Student: The target is a bacterial DUF5615 domain-containing protein, with this sequence: MKCLIDNQLPPALARFLTSRGVEAIHVTEVGLAEARDRDIWNYTLEHNYVLVTKDDDFLNISSQSPGGQFVWVRLGNCRAPELLQAFDRVWSATEACLNKGDRVVEIR

The starting nanobody, numbered sequentially along its chain, is: QVQLQESGGGLVQAGGSLRLSCAASGSISPDYDVGWYRQAPGKQREFVAISDKKDKFHAGSVKGRFTISRDNAKNTVYLQMNSLEPEDTAVYYCNVLGVVYDYWGQGTQVTVSA

In silico complex, binder last:
């Protein structure tokens, strides 16, 4: 599984997921830090990434351009320690849903 | 160009304590996240702890035994390790996470004997 971490989420999340055996990178690592949402989505489709994002625009974008998956993070404003604590709690279940083919997995 | 150097590792008996230090050669922004990872032989690098200027989170396997801290005046990150177990044996890496740049140290060996 490969994950692309969107700009609203910290690079620390990519390093955390990598420590869980996931190939994870942040959009800043591939020159997408200022990219439009549609360009980010097209990149995930082309390179077989699961997108991880706080942005609900991807609900509509993914429905219009199907074939990809994303994790929709609804944790409000939290800093990296709190975010990683939440991902530590739910990541195994999230990964299982993604492996079953779920198009969108919501973390709240 | 910031370089990180870990120190404080070594051989310790189970139940013992160590404090790891991670010194930066240049200024670290207080807004960057700092962390510790570890890698045992034949395993992938695993998360140990993360801190920002206010909050901390520790992996479940070390919670209550390890504490990350930082001294911004000294540009130094610490990991206090108490109640060490043989399973804590690994190379420990300091990590500083900016938006664009990751900084990693070369690691310090911690060996916990039964």
């Amino acid at each position: 599984m490969k994950c692309l971490i969107d700009n609203q989420l910290p690079p620390a999340l990519a390093r955390f997921l990598t420590s869980r055996g996931v190939e994870a990178i942040h959009v800043t690592e591939v020159g997408l830090a200022e990219a439009r949402d549609r360009d980010i989505w097209n990149y995930t489709l082309e390179h077989n990434y699961v997108l991880v994002t706080k942005d609900d625009d991807f609900l509509n974008i993914s429905s219009q351009s199907p074939g990809g998956q994303f994790v929709w993070v609804r944790l409000g404003n939290c800093r990296a320690p709190e975010l990683l604590q939440a991902f530590d709690r739910v990541w195994s279940a999230t990964e299982a849903c993604l492996n079953k083919g779920d198009r969108v997995v919501e973390i709240r | 160009q910031v370089q990180l150097q870990e120190s404080g590792g070594g051989l310790v008996q189970a139940g013992g304590s160590l404090r790891l230090s991670c010194a930066a050669s240049g200024s670290i922004s207080p807004d960057y996240d700092v962390g510790w990872y570890r890698q045992a032989p034949g395993k992938q690098r695993e998360f140990v702890a993360i801190s920002d200027k206010k909050d901390k989170f520790h992996a479940g396997s070390v919670k209550g035994r390890f504490t990350i801290s930082r001294d911004n005046a000294k540009n130094t990150v610490y990991l206090q390790m108490n109640s060490l177990e043989p399973e804590d044996t690994a190379v420990y890496y300091c990590n500083v996470l900016g938006v664009v740049y990751d900084y990693w140290g070369q690691g310090t060996q911690v060996t916990v004997s039964a």

Tutor: All structures here are modeled, so every effect on binding is a prediction rather than a measurement.

Student: How would p.Asp33Leu change the binder's engagement with the target?

Tutor: It is predicted to weaken engagement sharply. In the starting design, our baseline, Asp33 in CDR1 only grazes the target's Ala12 and Ala80. With leucine, no reliable pose emerges. Such light contacts don't explain the loss, though the aspartate's charge or small size may matter.

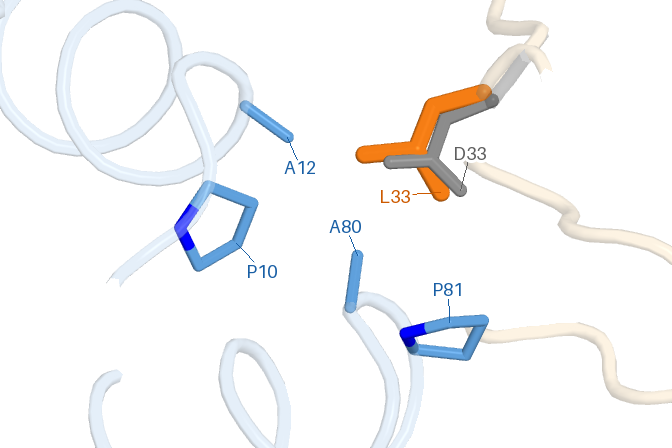
p.Asp33Leu overlaid on the baseline pose near target Ala12 and Ala80, with the old side chain gray, the new one orange and target residues blue. Here and below, any dashes link polar atoms that lie close in one sampled model; the text follows the consensus of the predictions, so the two can differ.

Student: Can you tell me whether p.Asp52Leu damages the interface?

Tutor: Yes, predicted binding suffers badly. Asp52 in CDR2 rests against the target's Arg79 and Pro81 and forms a salt bridge with the arginine. Leucine cannot pair with that positive charge, which may be part of why the variant has no dependable pose.

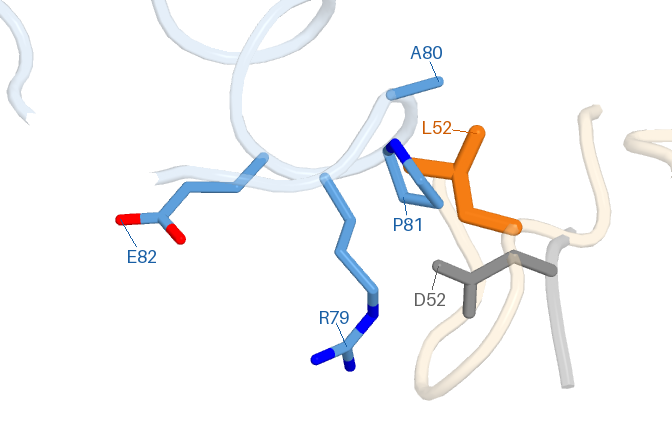
p.Asp52Leu overlaid on the baseline pose, with target Arg79 and Pro81.

Student: What happens to affinity when p.Phe57Tyr is introduced?

Tutor: Predicted affinity falls steeply. Phe57 in CDR2 lies across the target's Pro81, Leu84, Gln85 and Asp88, along a helix. Tyrosine adds only a hydroxyl, yet the binder can no longer be placed with confidence. The site may have little room for a bigger, more polar ring.

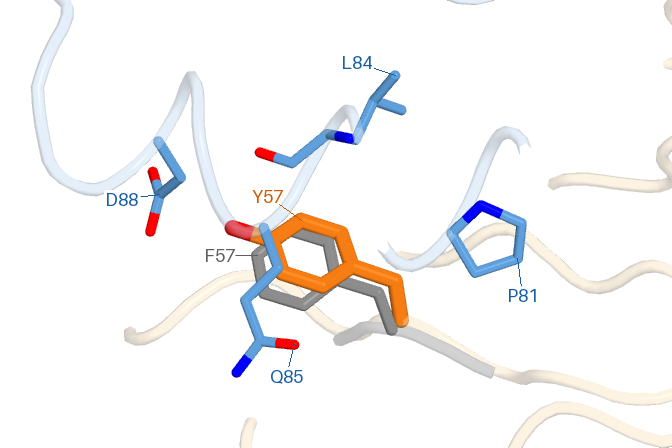
p.Phe57Tyr overlaid on the baseline pose, with target Pro81, Leu84, Gln85 and Asp88.

Student: How would p.Ile50Leu affect engagement?

Tutor: It is expected to weaken it greatly. Ile50 in CDR2 makes nonpolar contact with the target's Pro81 and Leu84. Leucine has the same size but branches farther from the backbone, and its pose is uncertain. That suggests shape matters here as well as hydrophobicity.

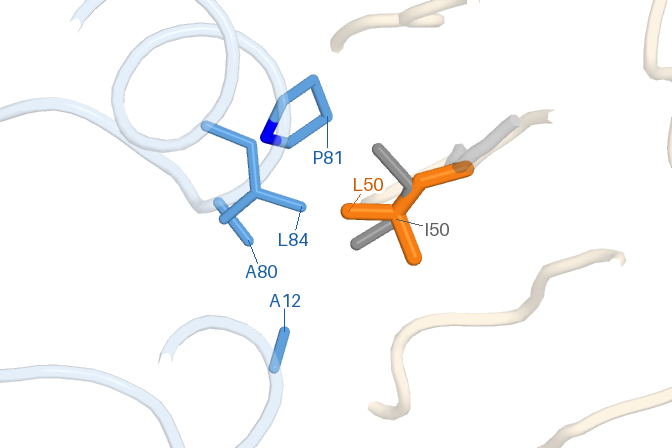
p.Ile50Leu overlaid on the baseline pose, with target Pro81 and Leu84.

Student: Does p.Asp52Tyr harm the interface?

Tutor: Yes, modeled binding suffers severely. A large neutral ring replaces the short acid that pairs with the target's Arg79, and no trustworthy pose results. Tyrosine can stack against arginine in other settings, but apparently that is no substitute here.

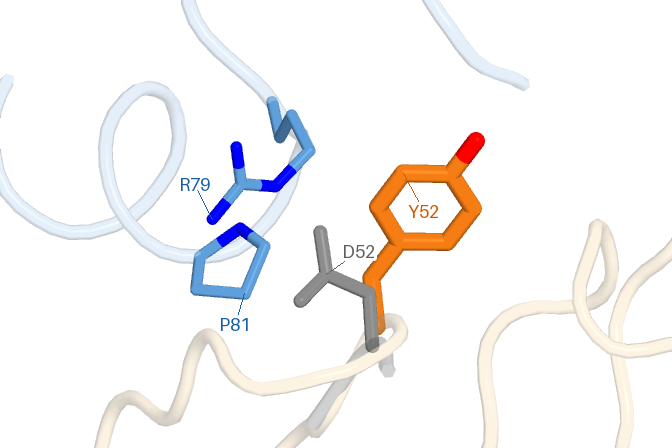
p.Asp52Tyr overlaid on the baseline pose, with target Arg79 and Pro81.

Student: What does p.Asp102Gly do to affinity?

Tutor: Computed affinity drops a long way. Asp102 in CDR3 lies against the target's Arg15 and makes a salt bridge with it. Glycine removes the side chain and makes the backbone more flexible. Either change could account for the lack of a convincing pose.

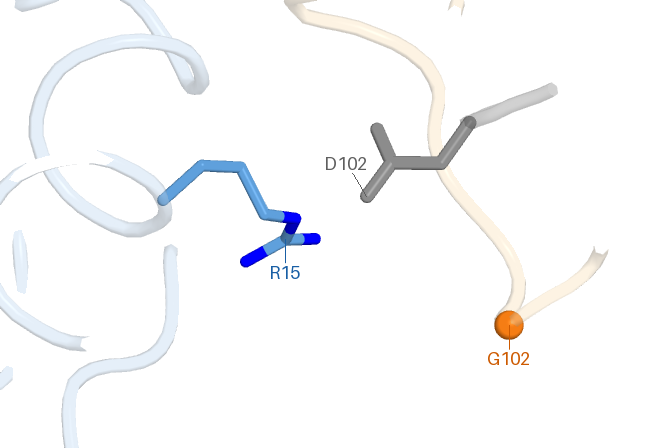
p.Asp102Gly overlaid on the baseline pose, with target Arg15.

Student: How would engagement change with p.Asp33Tyr?

Tutor: It is predicted to become much weaker. Tyrosine offers more surface than the aspartate that brushes the target's Ala12 and Ala80, but it yields no reliable pose. Like leucine, it adds bulk and removes charge, so those effects cannot be separated.

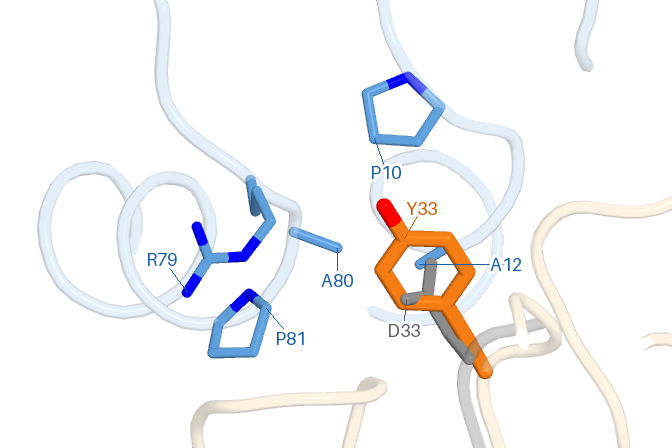
p.Asp33Tyr overlaid on the baseline pose, with target Ala12, Arg79 and Ala80.

Student: Would p.Phe57Trp damage the interface?

Tutor: Yes, expected binding suffers heavily. Tryptophan puts a double ring where phenylalanine covers the target helix from Pro81 to Asp88, and the pose becomes uncertain. Taken with tyrosine, this suggests that being aromatic is not enough and the plain, smaller ring fits best.

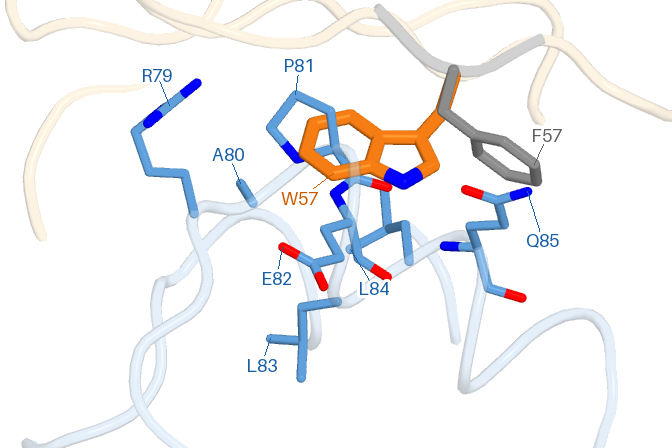
p.Phe57Trp overlaid on the baseline pose, with target Pro81, Leu84 and Gln85.

Student: What happens to affinity with p.Asp33Phe?

Tutor: Predicted affinity falls sharply, with no dependable pose. Phenylalanine lacks tyrosine's hydroxyl, so that group alone is unlikely to be the trouble. The light touch of Asp33 on the target's Ala12 and Ala80 evidently does not mean there is space for a larger, uncharged residue.

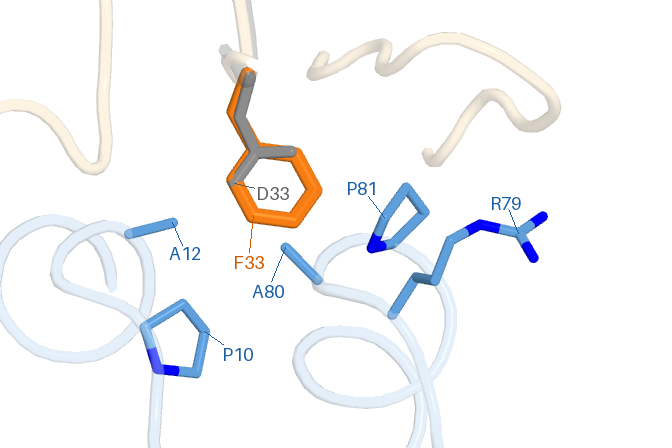
p.Asp33Phe overlaid on the baseline pose, with target Ala12, Arg79 and Ala80.

Student: How would p.Ile50Met alter engagement?

Tutor: It weakens modeled engagement greatly, leaving the binder's placement in doubt. Methionine is nonpolar but longer and more flexible. It may not reproduce the compact surface that isoleucine presents to the target's Pro81 and Leu84.

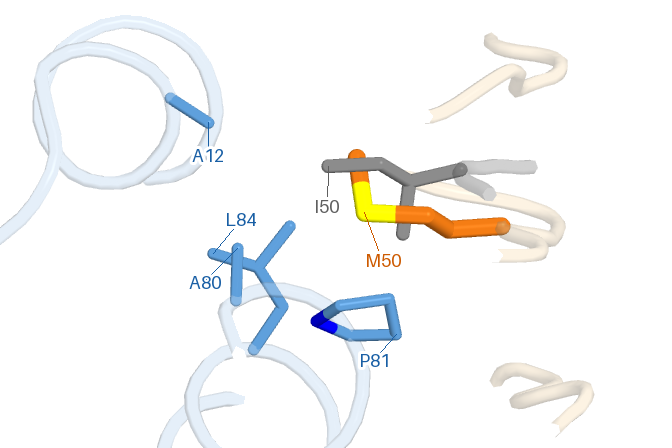
p.Ile50Met, with target Ala80, Pro81 and Leu84.

Student: Can you say whether p.Asp52Ser hurts the interface?

Tutor: Yes, predicted binding suffers badly, and no convincing pose appears. Serine is small and polar, so crowding is an unlikely cause. It can form hydrogen bonds, but it probably cannot replace the salt bridge to the target's Arg79.

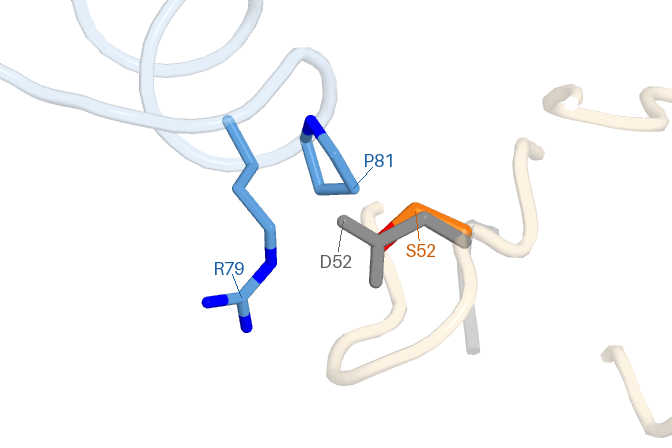
p.Asp52Ser overlaid on the baseline pose, with target Arg79 and Pro81.

Student: Where does affinity go with p.Ser51Tyr?

Tutor: Predicted affinity falls, though less steeply than in the earlier variants. Ser51 in CDR2 only skims the target's Pro81, and tyrosine makes no consistent target contact. That hardly explains the drop, although the ring might disturb the neighboring Ile50 and Asp52.

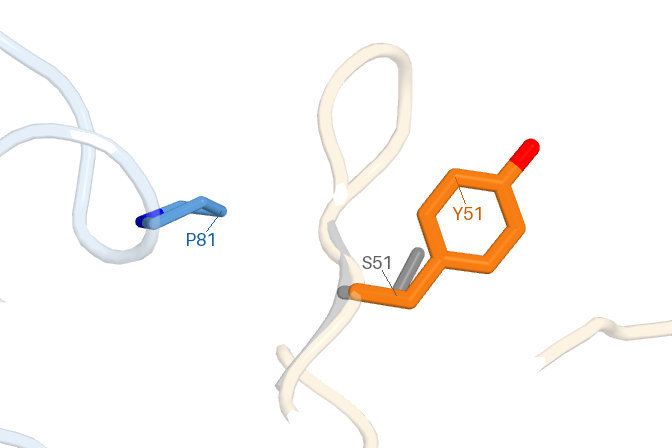
p.Ser51Tyr, with target Pro81.

Student: What would p.Ile50Val do to engagement?

Tutor: It is expected to weaken it drastically, again without a reliable pose. Valine keeps isoleucine's branch point but is one carbon smaller. Since leucine and methionine also fare poorly, the target's Pro81 and Leu84 seem to call for both isoleucine's size and its shape.

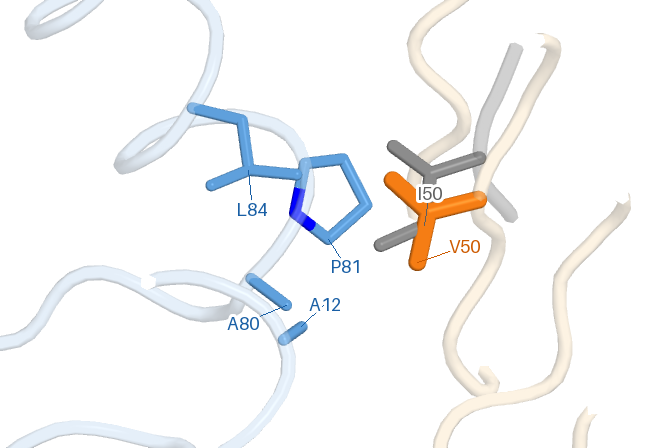
p.Ile50Val, with target Ala80, Pro81 and Leu84.

Student: Is p.Asp52Glu damaging to the interface?

Tutor: Yes, computed binding suffers severely. Glutamate keeps the negative charge but holds it one carbon farther out, and the pose is uncertain. Pairing with the target's Arg79 beside Pro81 therefore seems to require aspartate's short reach as well as its charge.

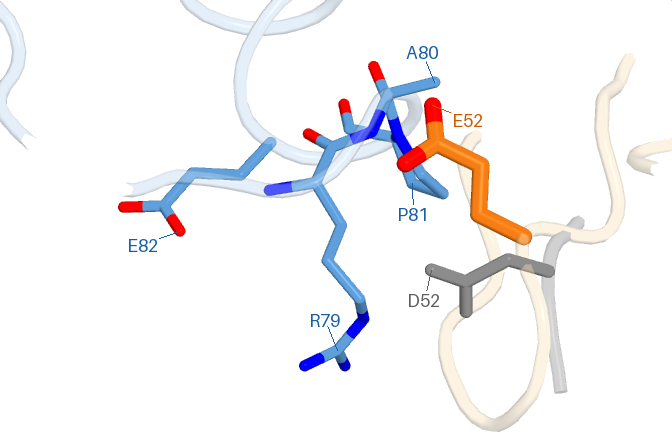
p.Asp52Glu overlaid on the baseline pose, with target Arg79 and Pro81.

Student: What happens to affinity when p.Asp55Val is introduced?

Tutor: Predicted affinity rises greatly, and this variant becomes the baseline. Asp55 in CDR2 has a salt bridge to the target's Arg79 and leans on Pro81. Valine gives up the bridge and sits against Pro81 and Glu82. A small nonpolar group plausibly suits the proline ring, and it removes a negative charge near the glutamate.

Other contacts shift too. The binder's Asp33 now forms a salt bridge with Arg79 and meets Pro81, while its Asp31 gains a backbone hydrogen bond to Arg79. Meanwhile, binder Tyr37, Phe57 and Leu97 lose their packing against target Ser19, Pro81 and Ala12, respectively. The gain may owe something to this rearrangement, which keeps Arg79 well partnered.

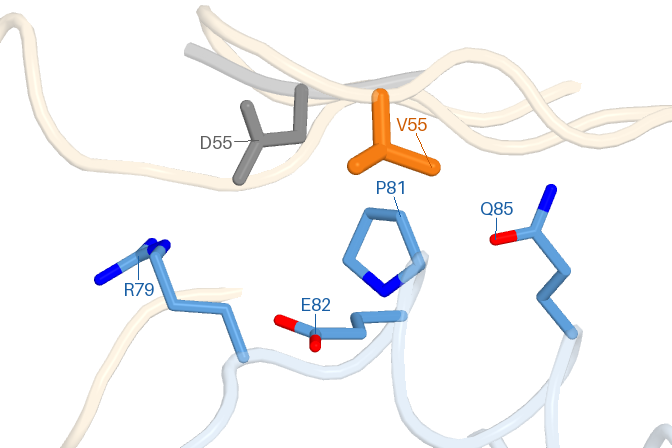
p.Asp55Val, with target Arg79, Pro81 and Glu82.

Student: How would p.Leu97Phe change engagement from that baseline?

Tutor: It is predicted to weaken it greatly. Leu97 in CDR3 lightly touches the target's Pro10, Pro11, Ala12 and Arg79. Phenylalanine presses against Ala12 and Ala80, and the binder's Tyr37 gains a hydrogen bond to target Arg15. These added contacts don't explain the decline, though the larger ring may strain the fit. Leucine stays.

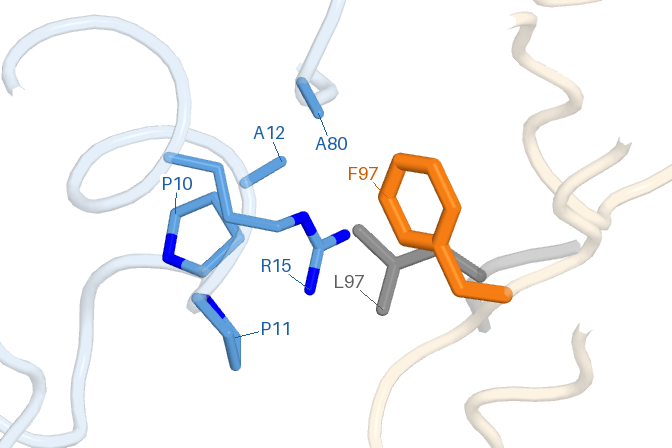
p.Leu97Phe, with target Pro11, Ala12, Arg15 and Ala80.

Student: Does p.Val55Arg damage the interface?

Tutor: Yes, expected binding suffers heavily. Arginine lies against the target's Glu82 and forms a salt bridge with it, but loses valine's contact with Pro81. The binder's Asp33 also leaves that proline, while its Phe57 returns to it. Both charged residues tried at position 55 make salt bridges and fare far worse than valine, so compact nonpolar contact seems more valuable here. Valine stays.

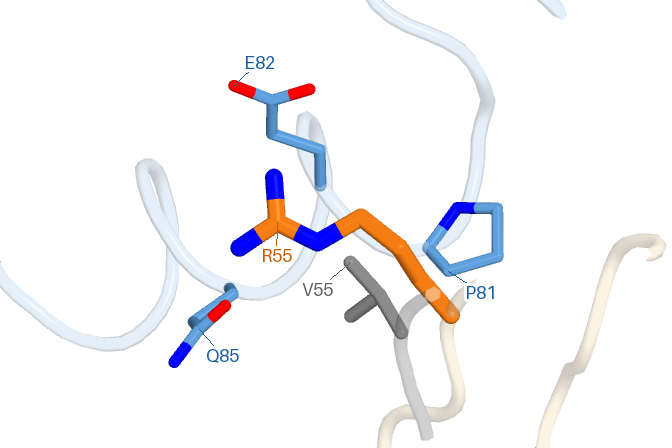
p.Val55Arg, with target Pro81, Glu82 and Gln85.

Student: What does p.Val100Asn do to affinity?

Tutor: Predicted affinity rises, though less than with p.Asp55Val, and this becomes the baseline. Neither valine nor asparagine at this CDR3 position keeps a steady contact with the target, so the contacts don't explain the gain. An effect on the loop's shape or its exposure to water is possible.

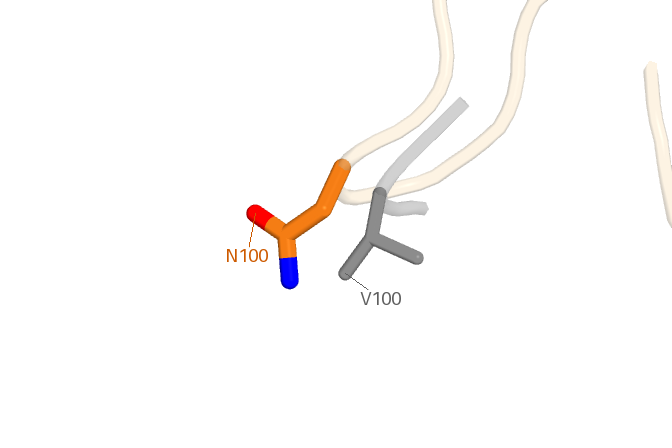
p.Val100Asn, with no target residue close enough to be drawn.

Student: Which design is best overall?

Tutor: The one carrying p.Asp55Val and p.Val100Asn. It is predicted to bind far better than the starting nanobody, and its interface is modeled with confidence. Its sequence is: QVQLQESGGGLVQAGGSLRLSCAASGSISPDYDVGWYRQAPGKQREFVAISDKKVKFHAGSVKGRFTISRDNAKNTVYLQMNSLEPEDTAVYYCNVLGVNYDYWGQGTQVTVSA

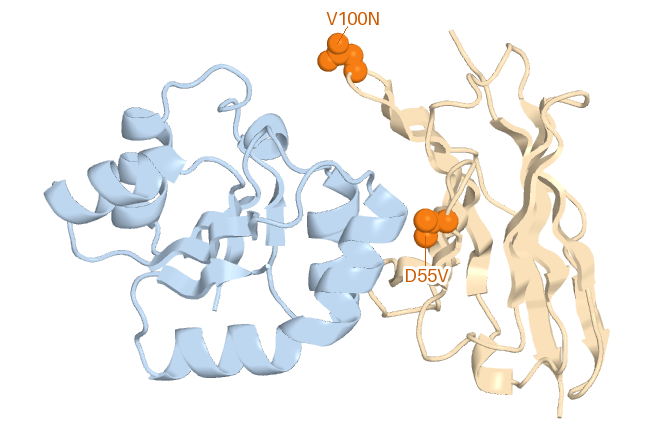
The final complex, with the target pale blue, the binder pale orange and the side chains that differ from the start as orange spheres.

Student: What does this target want from a binder?

Tutor: The predictions favor a closely fitted nonpolar patch, with acids placed at the target's two interface arginines. In the patch, the binder's Ile50 meets Pro81 and Leu84, Val55 meets Pro81, and Phe57 covers Phe16, Leu84, Gln85 and Asp88. The framework residue Phe47 also contacts Phe16 and Leu84 and makes a backbone hydrogen bond to Ser19, while Leu97 rests on Pro11.

The target's Arg79 pairs with the binder's Asp33 and Asp52 and has a backbone hydrogen bond with Asp31. The target's Arg15 pairs with Asp102, hydrogen-bonds to Asn95 and lies against Tyr37 and Trp104. Several of these binder positions are never varied, so their importance is inferred from contacts alone.

The predictions thus favor aspartate at binder positions 33, 52 and 102, isoleucine at 50, phenylalanine at 57, a small nonpolar residue at 55 and, for unclear reasons, asparagine at 100. They disfavor extra bulk at 33, 51, 57 and 97, charge at 55, and even conservative swaps at 50 and 52. An added contact or salt bridge does not by itself mean stronger predicted binding.